# Fitting a helical minibinder to a carboxypeptidase-like regulatory domain

This site posed a mixed chemical problem: covering exposed hydrophobic side chains on β-strands while accommodating backbone polar groups and acidic loops nearby. The target was a carboxypeptidase-like regulatory domain-containing protein from Cyclobacteriaceae, possibly one domain of it, and the binder had 72 residues.

Target sequence: MEIKGKVLAKEGAPIEGATVMVVDGPGSWSDMAAITSKTGEFSLDVNEAGVFKVSVFFNNQSKNYSLEPSSKNQEIVFK

Starting binder: STEFAREIIELGRELRPLLPPEYRDEFRRLVYSLAIAAAQMEAAGIEPSPEERRQAASDIENFVEAALAASQ

The two are predicted to dock like this:
């Protein structure tokens, strides 16, 4: 199952090149980091349902988000 | 460009199955740190040299080798 997301700037533009990784959550999760695409999209594999802490690193800043596995992209605003 | 950061992550994915389970979290954190540094370099418009590409790959490969040796 996958955590799917789309990273956006506060003005709504997609952020390419952000580094994204699960840093806390249920079960055993060991997928590598992902780099957001030109459309700001990323996907991370996990092996249990639940709420995961996902760290997003961009522009020398790191921010954490609570996300769940979903079939559709969850929009994240990186302020 | 995100080619260098992606190259690092892909090598990590390729080699991760070789690791004993107890080393996999530390390994993913190593790969993450290298990918961040690469992404910062690329965002600054700095092209990695062949030496820098080789060193990043060596860091990842050396971790795997050391972990396998330690698991004996």
């Amino acid at each position: 199952m996958e955590i799917k997301g789309k990273v956006l700037a506060k003005e709504g533009a997609p952020i390419e090149g952000a580094t994204v990784m699960v840093v806390d959550g249920p079960g055993s999760w060991s997928d590598m980091a992902a780099i957001t695409s030109k459309t700001g999209e990323f996907s991370l594999d996990v092996n249990e349902a639940g709420v995961f802490k996902v760290s997003v690193f961009f522009n020398n800043q790191s921010k954490n988000y609570s996300l769940e596995p979903s079939s559709k992209n969850q929009e994240i605003v990186f302020k | 460009s995100t080619e260098f950061a992606r190259e690092i992550i892909e090598l990590g994915r390729e080699l991760r199955p070789l690791l004993p389970p107890e080393y996999r979290d530390e390994f993913r954190r190593l790969v993450y740190s290298l990918a961040i540094a690469a992404a910062q370099m690329e965002a600054a418009g700095i092209e990695p040299s062949p030496e820098e590409r080789r060193q990043a790959a060596s860091d990842i490969e050396n971790f795997v080798e050391a972990a396998l040796a330690a698991s004996q």

Initially, the binder's first helix lay along target Met32, Ala33 and Ile35, and its second reached target Thr19, Met21 and Phe57. A script chose each design's edits and applied them to the incumbent, the best design so far. All structures and effects came from comparing computed models, and none was measured.

## 1. D25N and F27W

With D25N and F27W, the design came out behind the starting binder in the prediction. Binder Asp25 had only grazed target Trp29, and asparagine lost even that. Tryptophan rested on target Met32, as phenylalanine had. Binder Arg6 and Arg28 each lost a hydrogen bond to the target backbone, though Arg13 gained one, so the bulkier ring may have disturbed the fit.

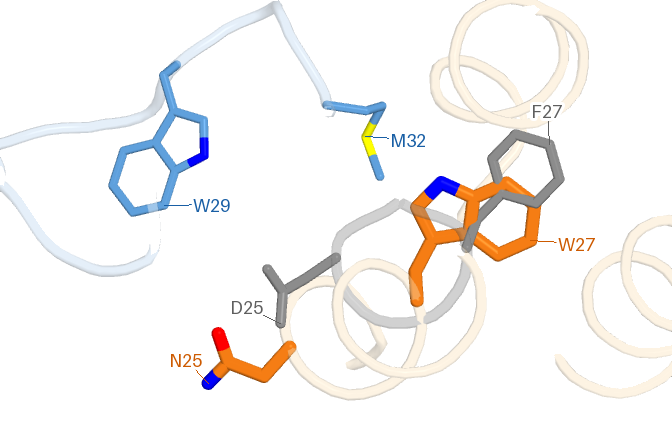
F27W and D25N near target Trp29 and Met32, with old side chains gray, new ones orange and target residues blue. Each close-up shows one of several predicted models, with close polar atoms joined by dashes; some don't hold up in repeat predictions, and the text doesn't count them.

## 2. T2H and Q55E

T2H and Q55E were predicted to stabilize the complex. Binder Thr2 had touched only target Ile35, whereas the larger histidine also reached Glu16 and Gly17, and binder Ser1 gained a hydrogen bond to Glu16. Binder position 55 stayed off the interface, making histidine the likelier contributor. Both edits were carried forward.

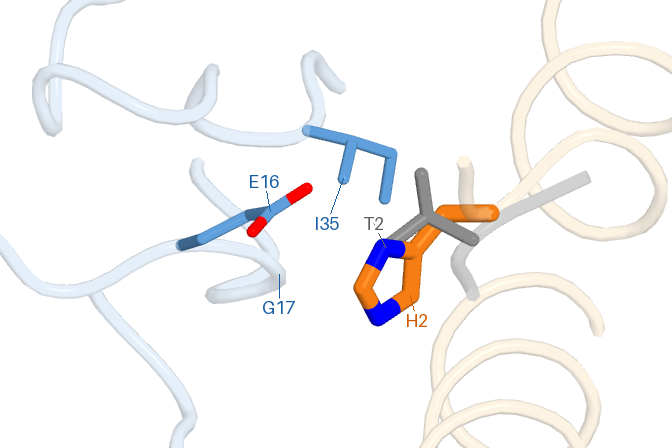
T2H beside target Glu16, Gly17 and Ile35.

## 3. R13Y, Y32K and Q40H

R13Y, Y32K and Q40H came out far behind the incumbent in the prediction, and the binder could not be placed reliably. Binder Arg13 had formed a salt bridge with target Asp31, which tyrosine could not reproduce. Binder Tyr32 had covered target Thr19, Met21 and Ala33, and binder Gln40 had hydrogen-bonded to target Asn60. Any of these changes could have contributed.

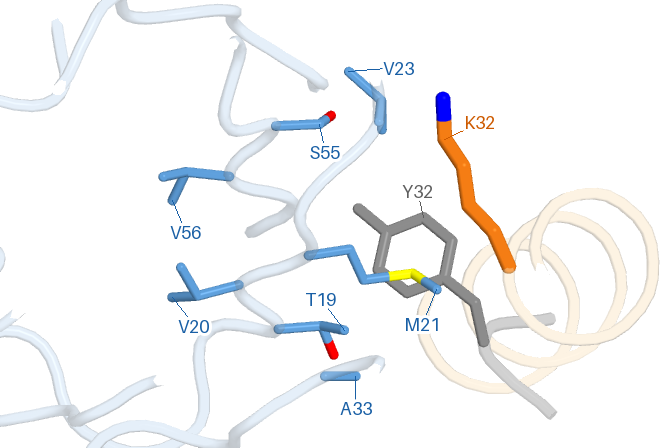
Y32K with target Thr19, Val20, Met21, Val23, Ala33, Ser55 and Val56.

## 4. A5R, F27Y and A35L

The design carrying A5R, F27Y and A35L was predicted to bind more tightly, and it became the incumbent. Binder Arg5 kept alanine's contact with target Ile35, while its long, hydrogen-donating side chain also bonded to Thr19 and the Gly17 backbone. Binder Leu35 settled against target Thr19, which alanine had scarcely reached, and binder Tyr27 stayed on target Met32. The pose shifted, with binder His2 now hydrogen-bonding to target Glu16. Longer reach at binder positions 5 and 35 plausibly helped.

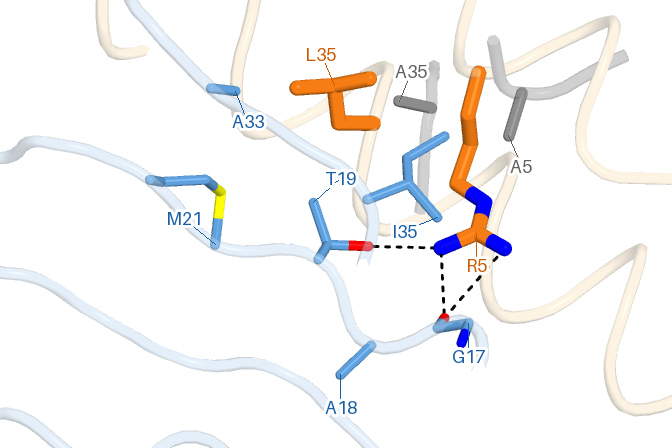
A5R and A35L near target Gly17, Ala18, Thr19, Met21, Ala33 and Ile35.

## 5. R5N and R6N

Together, R5N and R6N were predicted to be harmful. Binder Asn5 still touched target Ile35 but lost arginine's hydrogen bonds to Gly17 and Thr19, probably because it was too short. Binder position 6 only brushed target Ile35 before and after, which pointed toward position 5.

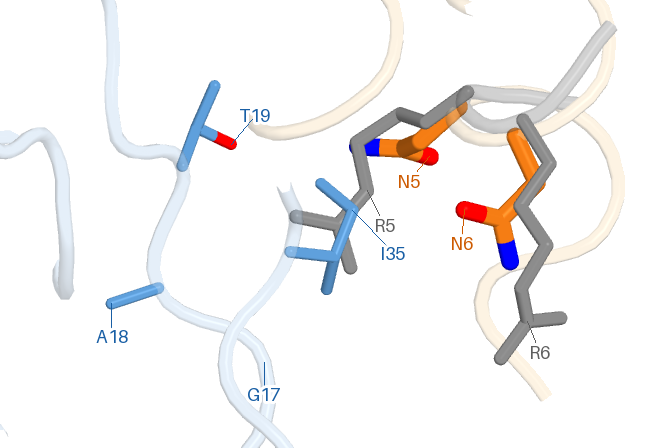
R5N and R6N with target Gly17, Ala18, Thr19 and Ile35.

## 6. H2S, I9R and V64R

Much weaker binding was predicted for H2S, I9R and V64R. Serine gave up binder His2's contacts with target Glu16 and Ile35. Binder Ile9 had spanned target Ala33, Ala34 and Ile35; arginine touched only Ala33, bonding to its backbone. A charged side chain probably suited this hydrophobic patch poorly. Binder position 64 remained away from the target.

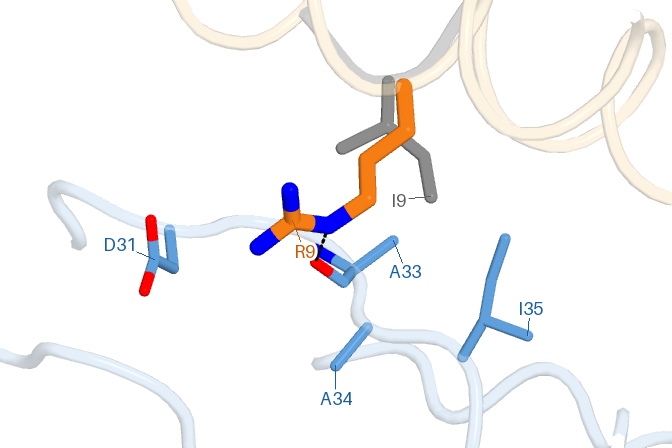
I9R alongside target Asp31, Ala33, Ala34 and Ile35.

## 7. R16K, L35F and Q40N

R16K, L35F and Q40N were predicted to destabilize the complex greatly. Lysine lost binder Arg16's hydrogen bond to target Ser28, and the shorter binder Asn40 hardly reached target Phe57 and Asn60, both of which glutamine had engaged. Binder Phe35 spread from target Thr19 onto Ala33 and Ile35, while binder Ile9 lost target Ala34 and Ile35. The ring may have displaced a useful neighbor.

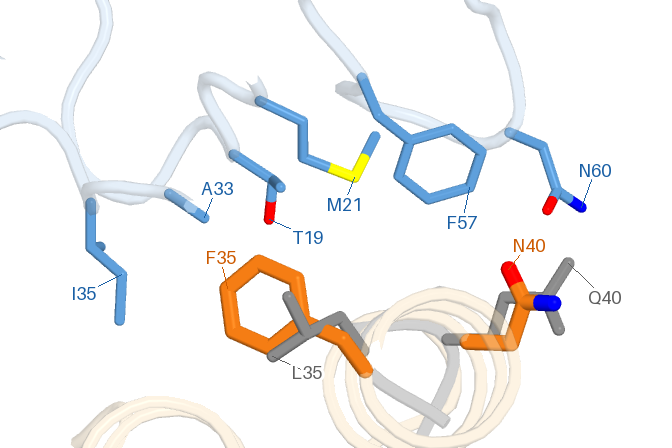
L35F and Q40N with target Thr19, Met21, Ala33, Ile35, Phe57 and Asn60.

## 8. H2S, Y27F and L35A

In the prediction, H2S, Y27F and L35A fell far behind the incumbent. Binder Ser2 lost the hydrogen bond to target Glu16, binder Phe27 drew away from target Met32, and binder Ala35 no longer reached target Thr19. Because the last two edits undid part of design 4, the retained binder Arg5 seemed insufficient to hold the interface without its neighbors.

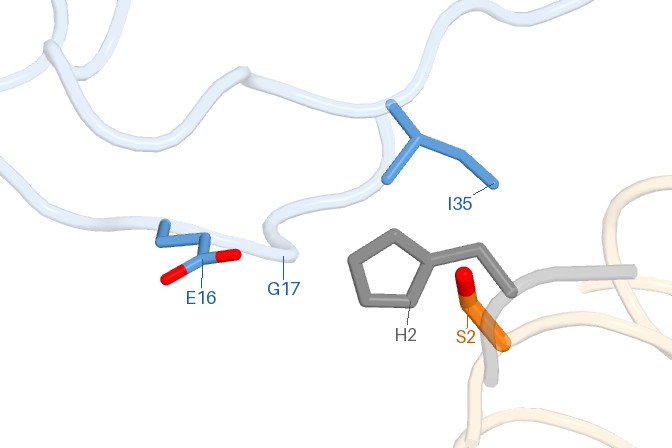
H2S near target Glu16, Gly17 and Ile35.

## 9. H2I, Y27L and Y32E

The combination of H2I, Y27L and Y32E was predicted to bind more weakly. Binder Ile2 kept target Ile35 but had no polar group to offer Glu16, and binder Leu27 only skimmed target Met32. Binder Glu32 retained target Met21 but lost tyrosine's contacts with Val22 and Met32, including backbone hydrogen bonds. Its negative charge may also have been unwelcome on this acidic target.

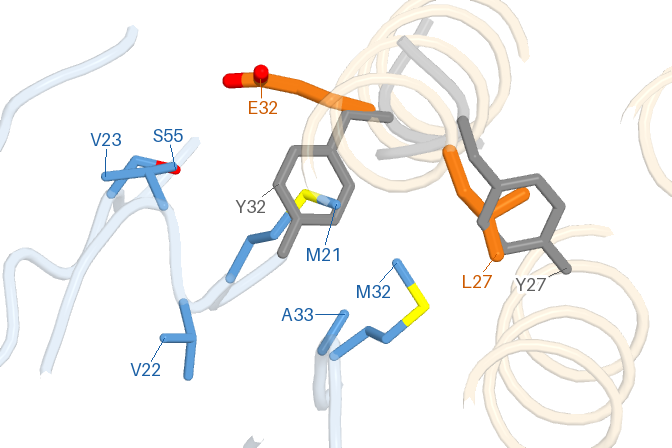
Y32E and Y27L with target Met21, Val22, Val23, Met32, Ala33 and Ser55.

## 10. R6K, R13H and R16Y

R6K, R13H and R16Y were predicted to be harmless, leaving the incumbent in place. Binder position 6 stayed marginal. Binder Arg13 had only rested against target Ser30 in this incumbent, whereas histidine touched Asp31 and Met32 and bonded to the Met32 and Ala33 backbone. Binder Tyr16 kept target Met32 but lost arginine's hydrogen bond to Ser28. Gains and losses may have canceled.

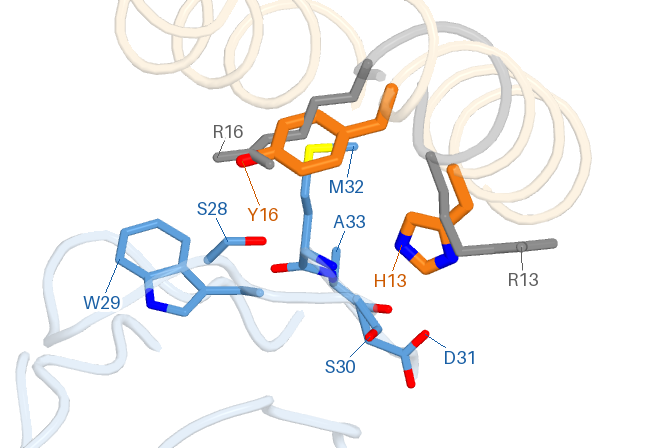
R13H and R16Y along target Ser28, Trp29, Ser30, Asp31, Met32 and Ala33.

## 11. R5K, R13F and L35E

R5K, R13F and L35E were predicted to be very harmful, and no dependable binding arrangement emerged. Lysine offered less hydrogen-bonding range than binder Arg5 had used at target Gly17 and Thr19. Phenylalanine brought a nonpolar ring to binder position 13, beside target Ser30, and glutamate put a charge where binder Leu35 had met target Thr19. Their separate costs were unknown.

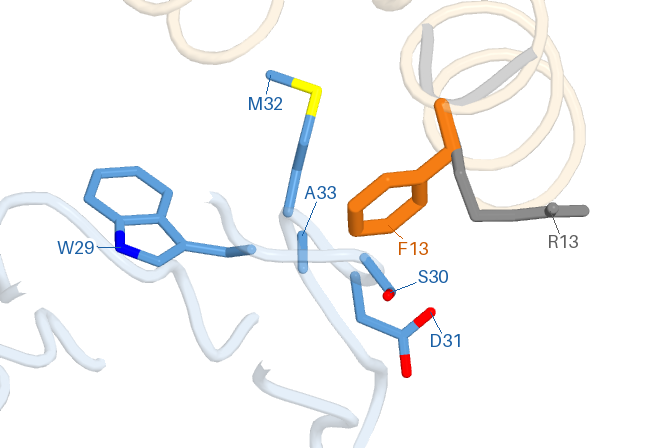
R13F, laid onto the incumbent's pose, with target Trp29, Ser30, Asp31, Met32 and Ala33.

## 12. G12A, Y32S and Q40R

G12A, Y32S and Q40R came out ahead in the prediction, and all were carried forward. Binder Ala12 lost glycine's faint contact with target Met32, though alanine generally favors a helix. Binder Ser32 shed nearly all of tyrosine's contacts, just grazing target Met21. Like glutamine, binder Arg40 lay against target Phe57 and hydrogen-bonded to Asn60.

The edited residues' contacts did not explain the gain. Elsewhere, binder Arg24 formed a salt bridge with target Asp24, and binder Arg16 moved off target Met32 to lie against Ser28. Removing the tyrosine may have let the binder settle closer to that loop.

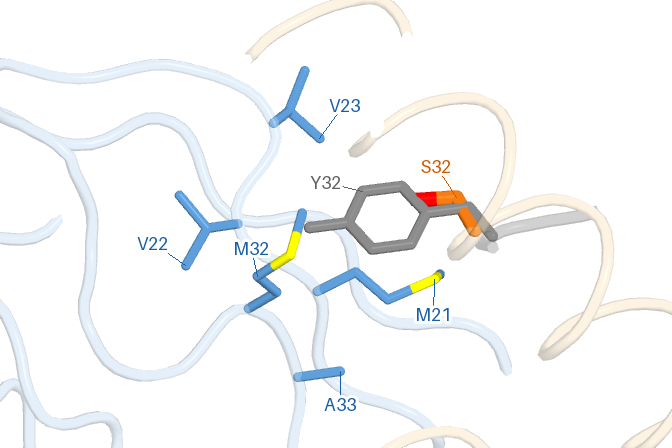
Y32S near target Met21, Val22, Val23, Met32 and Ala33.

## 13. R13L, R28P and A39V

R13L, R28P and A39V were predicted to destabilize the complex severely, leaving the binder's position uncertain. Leucine could not supply binder Arg13's salt bridge to target Asp31, present again in this incumbent. Binder Arg28 had lain across target Val22, Val23, Trp29 and Met32; proline removed that reach and probably distorted the second helix. Valine added bulk where binder Ala39 had already met target Phe57.

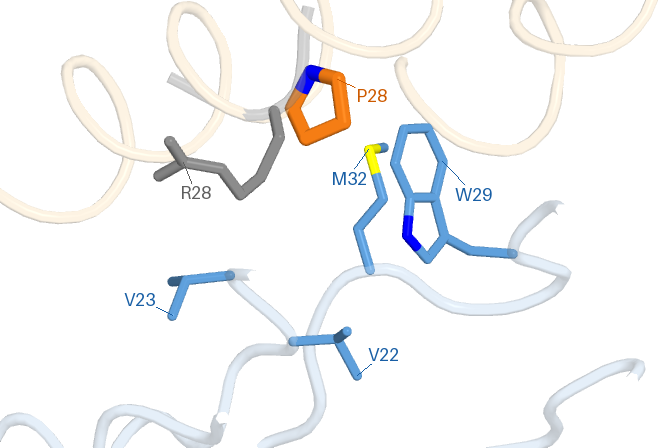
R28P with target Val22, Val23, Trp29 and Met32.

## 14. H2Y and R5F

For H2Y and R5F, the prediction was far weaker binding, without a trustworthy placement. Binder His2 and Arg5 had both touched target Ile35 while hydrogen-bonding to Glu16, Gly17 and Thr19 between them. Phenylalanine had no side-chain donor, and the two new rings may have crowded each other.

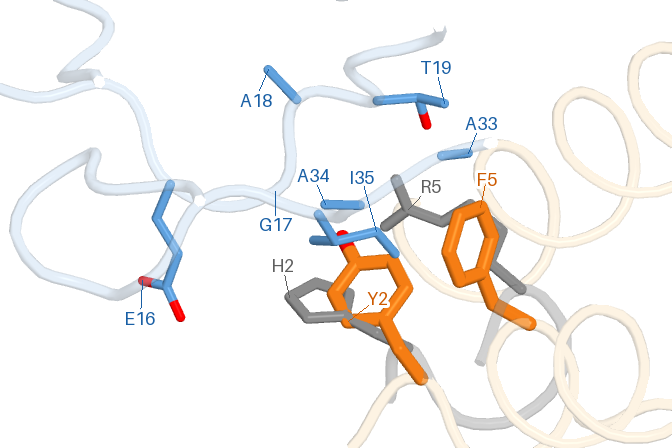
R5F and H2Y near target Glu16, Gly17, Ala18, Thr19, Ala33, Ala34 and Ile35.

## 15. R24V, D25S and R40W

The prediction put R24V, D25S and R40W behind the incumbent. Valine lost binder Arg24's salt bridge to target Asp24, its backbone bonds to Gly25 and Gly27, and its contact with Trp29. Binder Trp40 made only glancing contact with target Phe57 and Asn60. Serine removed binder Asp25's like charge near target Asp24, but any relief was apparently outweighed.

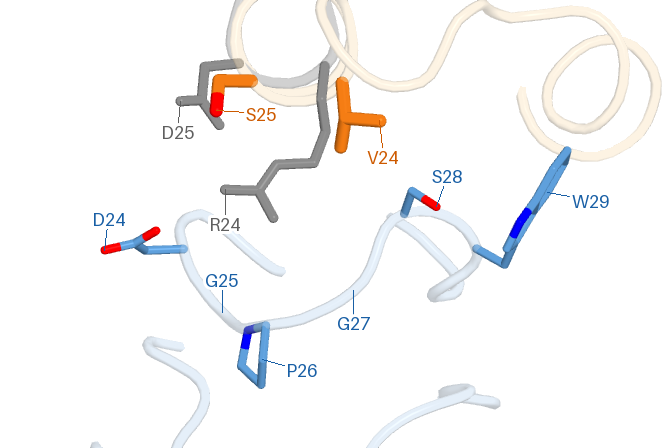
R24V and D25S beside target Asp24, Gly25, Pro26, Gly27, Ser28 and Trp29.

## 16. R13H, R16K and Y27R

Binding was predicted to weaken with R13H, R16K and Y27R. Binder His13 traded the salt bridge with target Asp31 for simple contact and a bond to the Met32 backbone. Binder Lys16 still bonded to target Ser28, and binder Arg27 still touched target Met32. Histidine had been tolerated in design 10, when there was no salt bridge to lose, which might explain the difference.

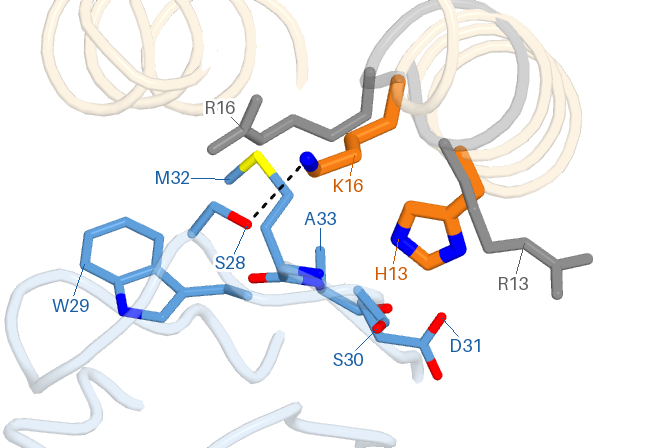
R16K and R13H with target Ser28, Trp29, Ser30, Asp31, Met32 and Ala33.

## 17. L35F, I36F and R40Q

L35F, I36F and R40Q came out far behind in the prediction, with the docking unresolved. Binder Leu35 and Ile36 had together covered target Thr19, Met21 and Phe57, and adjacent rigid rings may have overfilled that space. Glutamine at binder position 40 had engaged target Phe57 and Asn60 in earlier incumbents, making it the less likely cause.

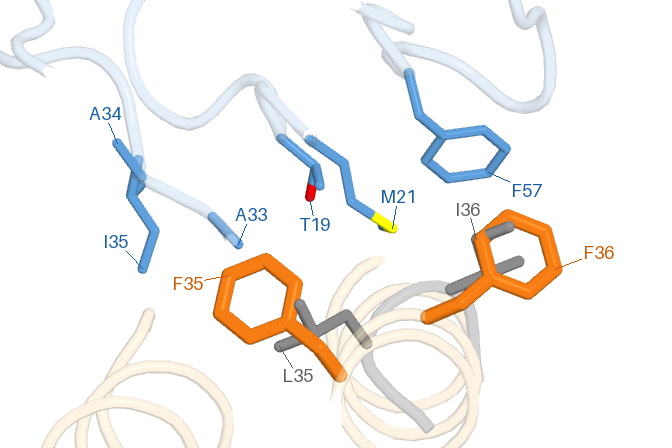
L35F and I36F with target Thr19, Met21, Ala33, Ala34, Ile35 and Phe57.

## The resulting binder

Design 12 was the best overall, combining T2H, A5R, G12A, F27Y, Y32S, A35L, Q40R and Q55E. Its interface was modelled confidently, and it was predicted to bind much more tightly than the starting binder.

Final binder: SHEFRREIIELARELRPLLPPEYRDEYRRLVSSLLIAAARMEAAGIEPSPEERREAASDIENFVEAALAASQ

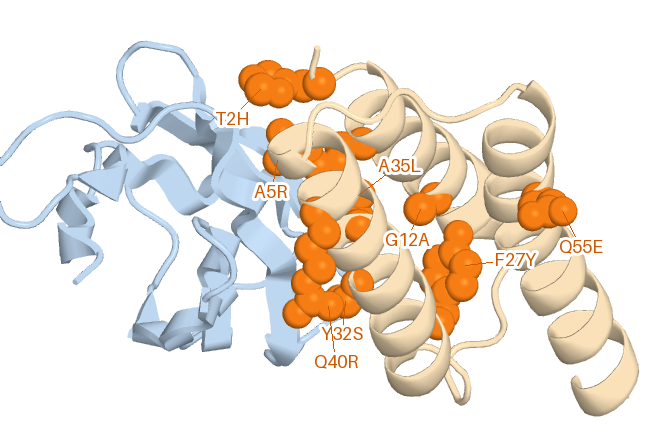
The whole final complex, with the target pale blue, the binder pale orange and side chains differing from the start as orange spheres.

## What the predictions favored

Since edits always came in groups, each position's preference was an inference. Around target Ile35, the predictions favored binder residues that combined close contact with hydrogen bonding: His2 toward target Glu16, and Arg5 toward target Gly17 and Thr19. Aliphatic binder Ile9, Leu35 and Ile36 suited the strands, with small Ala39 against target Phe57 and Tyr27 on target Met32. Binder position 40 needed a long polar side chain, arginine or glutamine, to span target Phe57 and Asn60.

Along the target's acidic loop, the predictions favored binder arginines: Arg13 for target Asp31, Arg24 for target Asp24, and Arg28 across target Val23, Trp29 and Met32. Binder Arg16 reached target Ser28 but appeared more replaceable, and serine sufficed at binder position 32.

Changes to avoid, judging by the designs that contained them, were replacing binder His2 or Arg5, charging position 9 or 35, putting phenylalanine at 35 or 36, using leucine, phenylalanine or tyrosine at 13, and introducing proline into the second helix.